Designing a minibinder for the BIG2 domain of the phage T3 minor capsid protein

An exposed beta-strand edge poses a double chemical problem. Its backbone amides and carbonyls need hydrogen-bond partners to replace the water a binder displaces, while the nonpolar side chains nearby need a complementary surface. The target here, the BIG2 domain of the minor capsid protein from Enterobacteria phage T3, presents such a site.

Target sequence: TGVTLSQKTMTLVEGASRALTGTVQPSDANQSLSWSSSAEDVAVWEAGKVVAKGVGTADITATTSNG

Starting binder sequence: SNEFRKRLLEELREIIEKEKDPEVRKLLEQLLRILEDVYEAENSEEDDGKSVKIIVLGALMRKIRKYMKDKDALNKIIRIVYEMTGGEDDFFLN

Predicted complex (target, then binder):
Amino acid sequence: TGVTLSQKTMTLVEGASRALTGTVQPSDANQSLSWSSSAEDVAVWEAGKVVAKGVGTADITATTSNG
Amino acid sequence: SNEFRKRLLEELREIIEKEKDPEVRKLLEQLLRILEDVYEAENSEEDDGKSVKIIVLGALMRKIRKYMKDKDALNKIIRIVYEMTGGEDDFFLN
Repeated sequence: TGVTLSQKTMTLVEGASRALTGTVQPSDANQSLSWSSSAEDVAVWEAGKVVAKGVGTADITATTSNG
Repeated sequence: SNEFRKRLLEELREIIEKEKDPEVRKLLEQLLRILEDVYEAENSEEDDGKSVKIIVLGALMRKIRKYMKDKDALNKIIRIVYEMTGGEDDFFLN
């Protein structure tokens, strides 16, 4: 199985949020995703959105439930 | 294209090289590091799990705009950021 995200980069100002979704392949697989951030002081994923916190860059990664 | 964005990074490096105010140089060097991360993310290929590079520059650009006196160089920097980030959001808070 694999994950397809809607974009490679996302630019936000501090305090802003923007939707980020992912698609699990194949389409009949479990659609559950785990989300992580490499720098939570810069940005996090929360409730369907990326939320910007502070200056910098962060990698937000979507991972399938079966890896 | 990758060559266009590579040239944009070189333009920023040239501006930094000419900048004599050490406080402004520090801000511009921070900007350069962030934009280099953007460039690397745009050029990476991944097979499995997917990541999105999140870029947050608002406070940094406000400081650069406040302290940088060379307005022609500032305009080039604003254009570089716009082009490197895909034209999203006005970080300059005019």

Nothing here is measured: the structures are predicted, and each effect on binding is a computed judgment of the modelled interface.

The binder is a mostly helical protein of 94 residues. Its strand, around positions 51 to 56, pairs with target K8, M10 and L12 on one side and target G56, A58 and I60 on the other. Binder V52, I54 and V56 face a largely nonpolar surface, while the helices and loops add contacts around it. Below, target residues are always labelled as such, and all other residues and positions belong to the binder.

Trial 1. Changing I to V at position 54, in the middle of the strand, is predicted to be tolerated. Isoleucine lies against target M10, A43, V50 and I60. Valine, one carbon smaller, keeps target A43 and V50 and the backbone bond to target A58, but no longer reaches the others. The lost packing has no evident cost or benefit, and the starting sequence remains the best design so far.

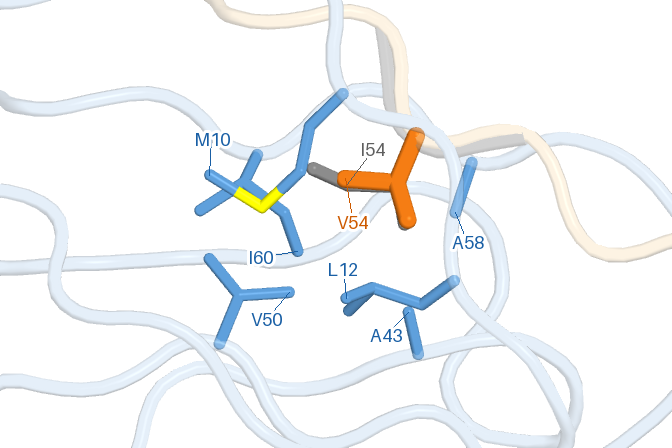
I to V at position 54, with the old side chain gray, the new one orange, and target M10, A43, V50 and I60 among the residues in blue. Throughout, dashed lines are the polar contacts of just the one model drawn; the description keeps to bonds found in a majority of the models.

Trial 2. I to P at position 34, in the second helix, is predicted to make little difference. Isoleucine touches target G56, whereas proline meets target T57, and D37 loses its hydrogen bond to that threonine. Proline usually strains a helix because it has no amide hydrogen to donate, and the contacts do not explain why it escapes a penalty. The change is not kept.

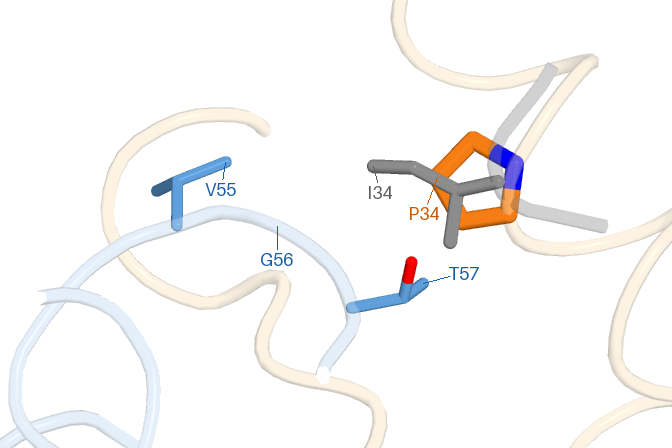
I to P at position 34, beside target V55, G56 and T57.

Trial 3. On the strand, V to T at position 52 is predicted to be advantageous. Threonine has nearly the shape of valine, with a hydroxyl replacing one methyl group. It gives up target L5, still sits against target Q7, K8, T9 and L20, and adds a hydrogen bond to the backbone of target Q7. The likely gain is a satisfied backbone group with no added bulk. This becomes the best design so far.

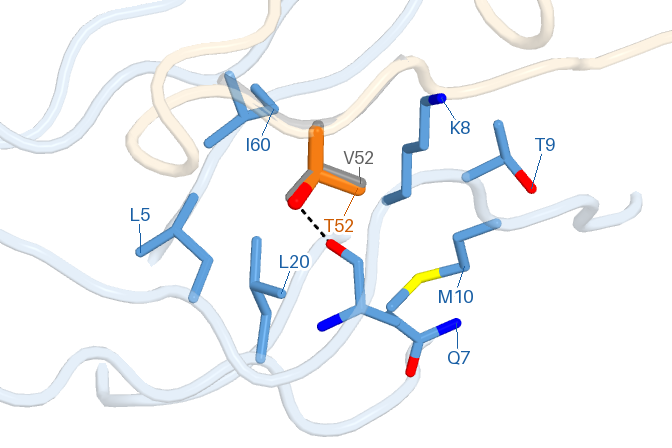
V to T at position 52, among target L5, Q7, K8, T9 and L20.

Trial 4. The prediction for Q to R at position 30, in the second helix, is neutral. Glutamine only grazes target V55, while the longer arginine rests on it and hydrogen-bonds to its backbone. Elsewhere, I34 and K53 lose contact with target T57, and T52 stops packing against target Q7. These losses may offset the new bond, and Q30 stays.

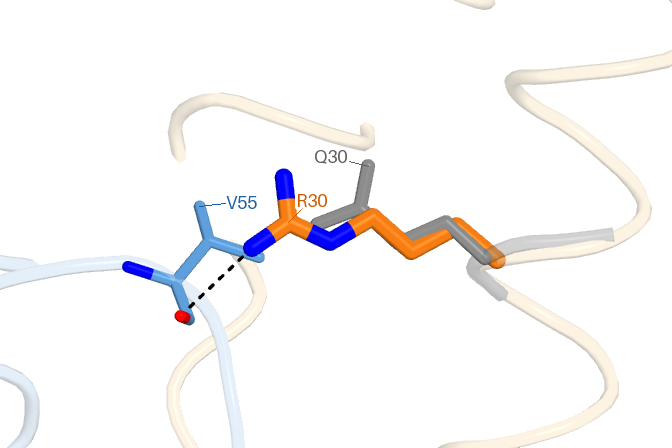
Q to R at position 30, next to target V55.

Trial 5. Together, T to V at position 52 and F to L at position 92 are predicted to be damaging, though with some doubt. Valine regains target L5 but cannot make the hydrogen bond to target Q7. In the tail, phenylalanine covered target T11 and V13, whereas leucine finds no lasting contact. Trial 3 suggests that losing the hydroxyl matters, but the tail may contribute too. Neither change is kept.

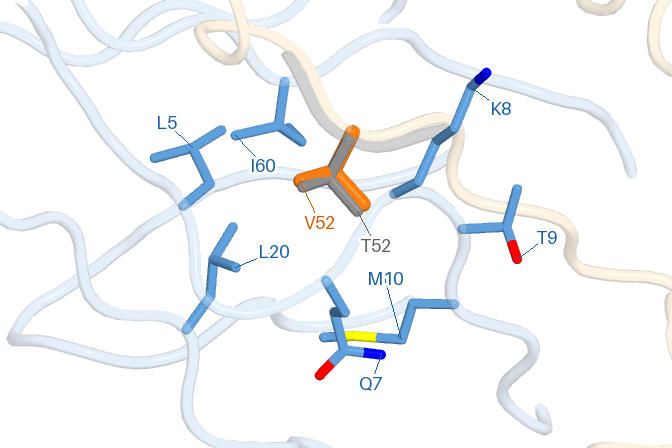
T to V at position 52, with target L5, Q7, T9 and L20.

Trial 6. A slight advantage is predicted for I to V at position 55, on the strand. Both residues bond through their backbone to target M10 and L12 and touch target T11. E42 gains packing against target T9, but the contacts at position 55 itself offer no explanation. V55 joins T52 in the best design so far.

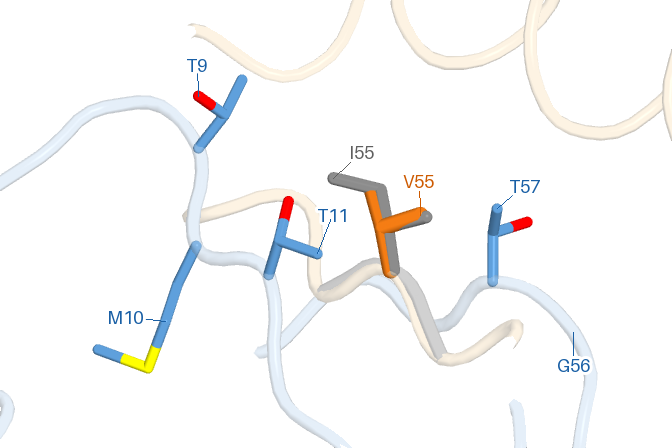
I to V at position 55, near target T9, M10, T11 and T57.

Trial 7. Combining K to W at position 53 with L to F at position 57 is predicted to be severely damaging. Tryptophan preserves the strand's backbone pairing but loses lysine's salt bridge to target D59. Just past the strand, phenylalanine skims the target much as leucine did. I34 and D37 also stop packing against target T57, so added bulk may be displacing the second helix, although neither change can be blamed alone. Both are discarded.

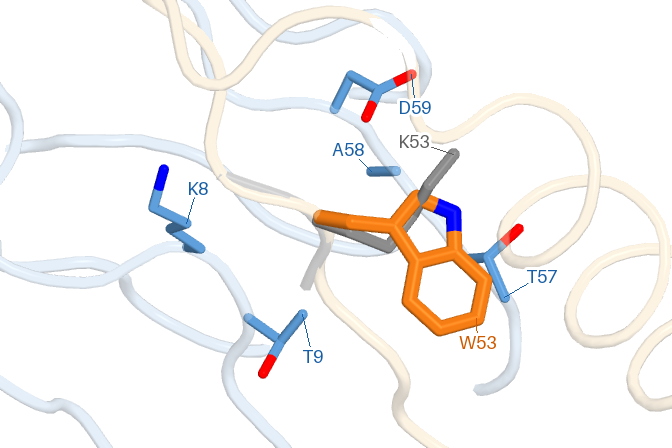
K to W at position 53, with target K8, T57 and D59.

Trial 8. T to D at position 52, made with L to W at position 60, is predicted to be highly damaging. Threonine had bonded to target Q7, and leucine, in the third helix, had rested on target V55. The altered binder cannot be placed reliably, so its contacts are unknown. Burying a charge near target L20 could be costly, as could crowding by tryptophan. The pair is dropped.

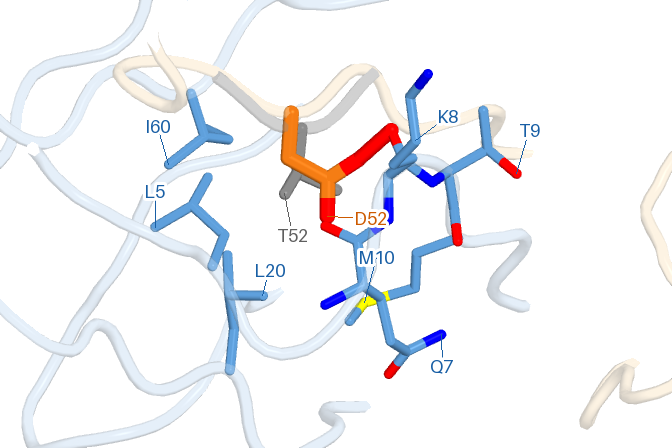
T to D at position 52, with target L5, Q7, L20 and I60.

Trial 9. The strand changes S to T at position 51 and V to A at position 55 are predicted to be advantageous. Threonine keeps serine's hydrogen bond to target T61 and adds packing against target D59. Alanine gives up contact with target T11 but retains the backbone pairing. Threonine's preference for strands may help, as may a smaller residue at 55, but their shares cannot be separated. The best design so far now carries T51, T52 and A55.

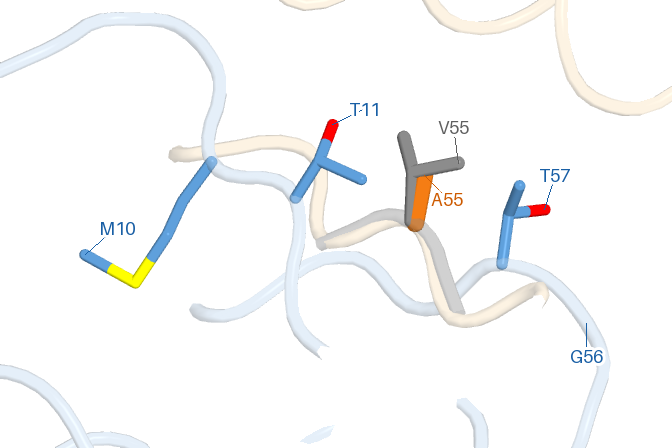
V to A at position 55, near target M10, T11, G56 and T57.

Trial 10. K to G at position 50 and K to T at position 53 are predicted to be tolerated together. In the loop before the strand, glycine loses lysine's packing against target V3 and T61 but keeps the backbone bond to target A62. Threonine replaces the salt bridge to target D59 with a hydrogen bond, which may be an adequate substitute. With no gain, both lysines stay.

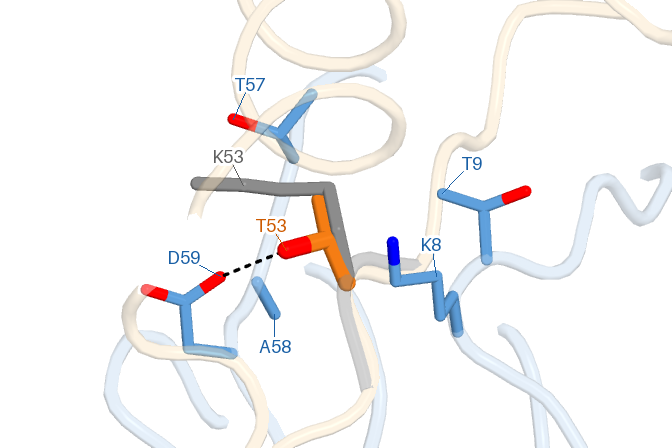
K to T at position 53, beside target K8, T57 and D59.

Trial 11. Made on the updated design, I to V at position 54 is again predicted to be neutral. Valine lets go of target M10 and I60 while holding target A43 and V50. The same result in two backgrounds suggests that either branched aliphatic residue fills this pocket adequately. I54 is retained.

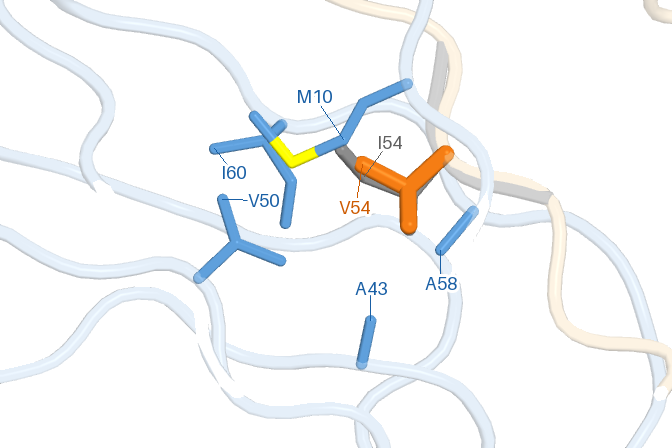
I to V at position 54, among target M10, A43, V50 and I60.

Trial 12. For T to F at position 52 with A to T at position 55, the predicted damage is large. Phenylalanine extends its packing to target M10, V50 and I60 but forfeits the hydrogen bond to target Q7. T55 touches target T11 and T57, while I34 and D37 lose contacts around target G56 and T57. Either larger side chain might distort the fit, so extra contacts need not mean a better interface. Neither is carried forward.

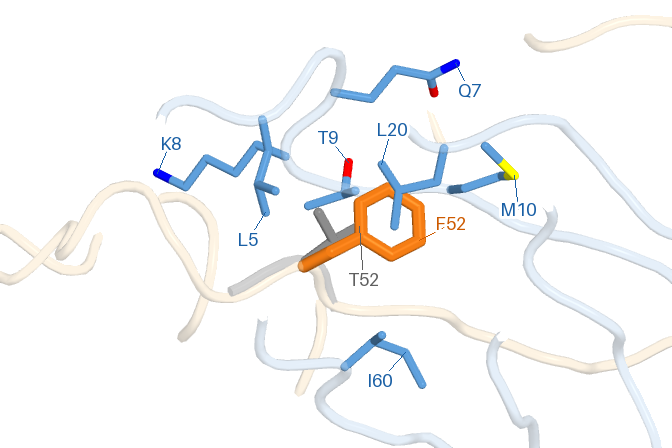
T to F at position 52, with target Q7, M10, L20 and I60.

Trial 13. At the start of the third helix, G to N at position 58 is predicted to be slightly damaging. Glycine's backbone hydrogen-bonds to target E14, whereas asparagine loses that bond and leans on target V13. The salt bridges from D47 to target K8 and from E88 to target R18 also disappear. Glycine may allow a closer backbone approach here, and it stays.

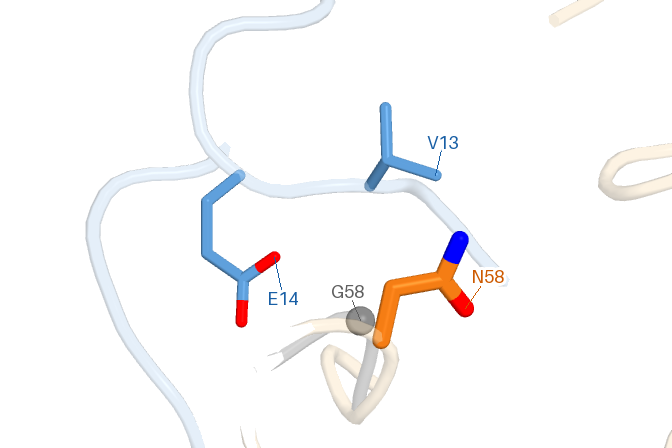
G to N at position 58, beside target V13 and E14.

Trial 14. Pairing D to S at position 37 with D to Q at position 47 is predicted to be tolerated. Serine, in the second helix, loses aspartate's hydrogen bond to target T57 and scarcely reaches it. Glutamine, in the loop, loses the salt bridge to target K8. Such peripheral polar contacts may be worth little because water competes for them, or new contacts from L57 and D89 may compensate. The best design so far is unchanged.

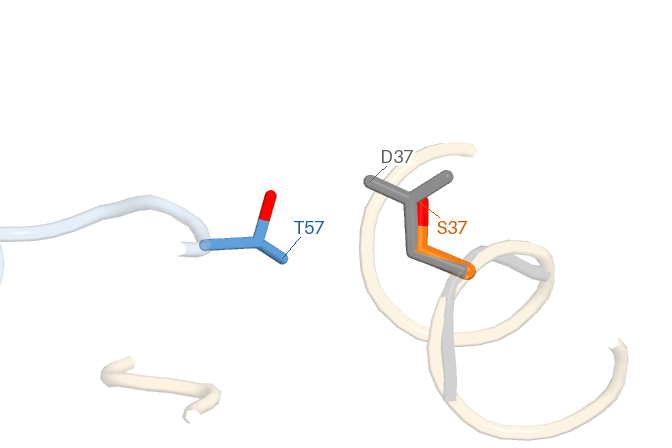
D to S at position 37, next to target T57.

Trial 15. On its own, K to T at position 53 has no clear predicted effect. The backbone still pairs with target K8 and M10, and a hydrogen bond again replaces the salt bridge to target D59. A positive charge therefore seems dispensable here, which suggests that its loss alone does not explain trial 7. K53 remains.

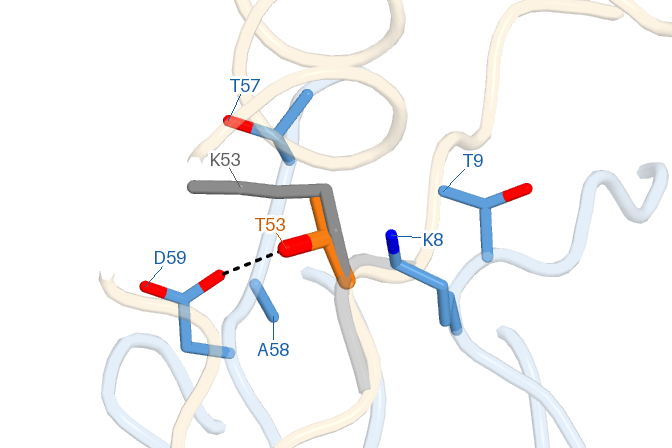
K to T at position 53, with target T9, T57 and D59.

Trial 16. The single change K to G at position 50 is predicted to be tolerated. Packing against target V3 and T61 goes with the side chain, and G49 loses its bond to target L5. However, the new glycine keeps the backbone bond to target A62 and adds another to target V3. This position appears to work mainly through its backbone. The change is not adopted.

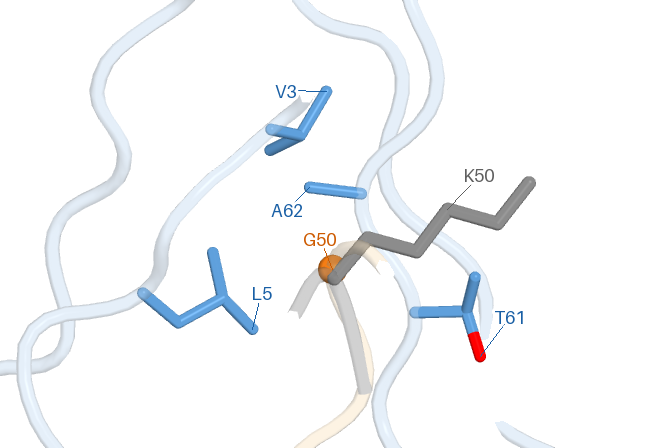
K to G at position 50, near target V3, L5, T61 and A62.

Trial 17. In the tail, E to W at position 88 is predicted to be neutral. Tryptophan preserves a hydrogen bond to the backbone of target T11 and spreads over target T11, L12 and V13. Glutamate's salt bridge to target R18 is lost, but D90 forms one instead. The acidic tail seems able to rearrange and trade partners at little cost. E88 stays.

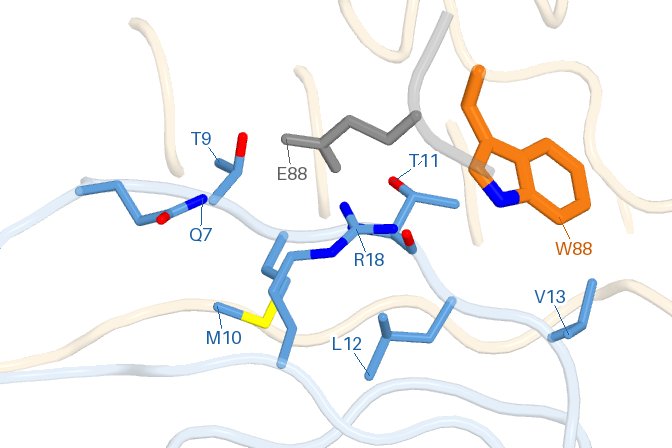
E to W at position 88, with target T11, L12, V13 and R18.

Trial 18. Changing G to Y at position 49 along with I to F at position 54 is predicted to be strongly damaging. Tyrosine keeps the loop's backbone bond to target L5 and touches target T4. Phenylalanine leaves target A43 and reaches target L12 and L20. The ring may fit poorly where isoleucine and valine both sit comfortably, or the loop may need glycine's flexibility. This trial cannot tell those causes apart, and both changes are dropped.

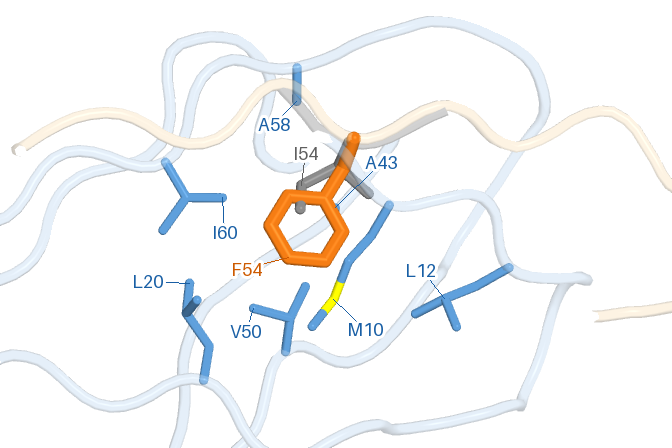
I to F at position 54, among target M10, L12, L20, A43 and V50.

Trial 19. K to N at position 50 is predicted to be tolerated. Asparagine retains contact with target V3 and backbone pairing with target A62, loses target T61, and adds a side-chain hydrogen bond to the backbone of target A62. Lysine, glycine and asparagine thus fare alike, supporting a mainly backbone role. The change is not kept.

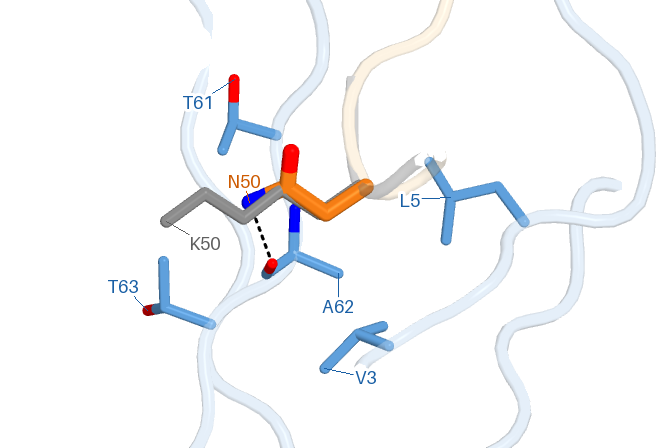
K to N at position 50, beside target V3, T61 and A62.

The best design overall comes from trial 9. It differs from the start by S to T at position 51, V to T at position 52 and I to A at position 55. Its interface is modelled with confidence, and it is predicted to bind far better than the starting design.

Final binder sequence: SNEFRKRLLEELREIIEKEKDPEVRKLLEQLLRILEDVYEAENSEEDDGKTTKIAVLGALMRKIRKYMKDKDALNKIIRIVYEMTGGEDDFFLN

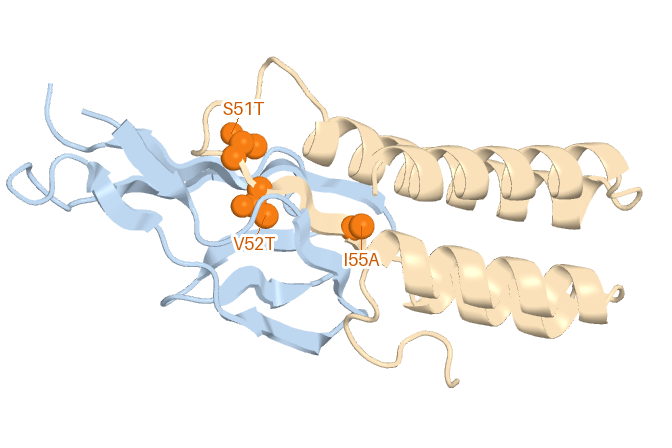
The final complex, with the target pale blue, the binder pale orange and the side chains that differ from the start as orange spheres.

Against this target, the predictions favor a binder whose backbone, from position 49 to 56, pairs with the target on both sides and carries compact side chains where the fit is close. Position 52 gives the clearest preference, for a threonine that both packs and hydrogen-bonds to the backbone of target Q7. Position 54 takes isoleucine or valine against target A43 and V50. Position 55 leans toward small residues: valine is slightly favored over isoleucine, and alanine does better still when accompanied by threonine at 51. V56 is well packed against target V42, A52 and V55, though it was never varied, and glycine at 58 is mildly favored over asparagine beside target E14.

The predictions leave more freedom at positions 30, 34, 37, 47, 50 and 88, and position 53 accepts lysine or threonine as a partner for target D59. They argue against aromatic residues at 52, 53 or 54 and a negative charge at 52, with the caution that each was tried only alongside a second change. Overall, they favor intact strand pairing and a well-placed hydroxyl over added bulk.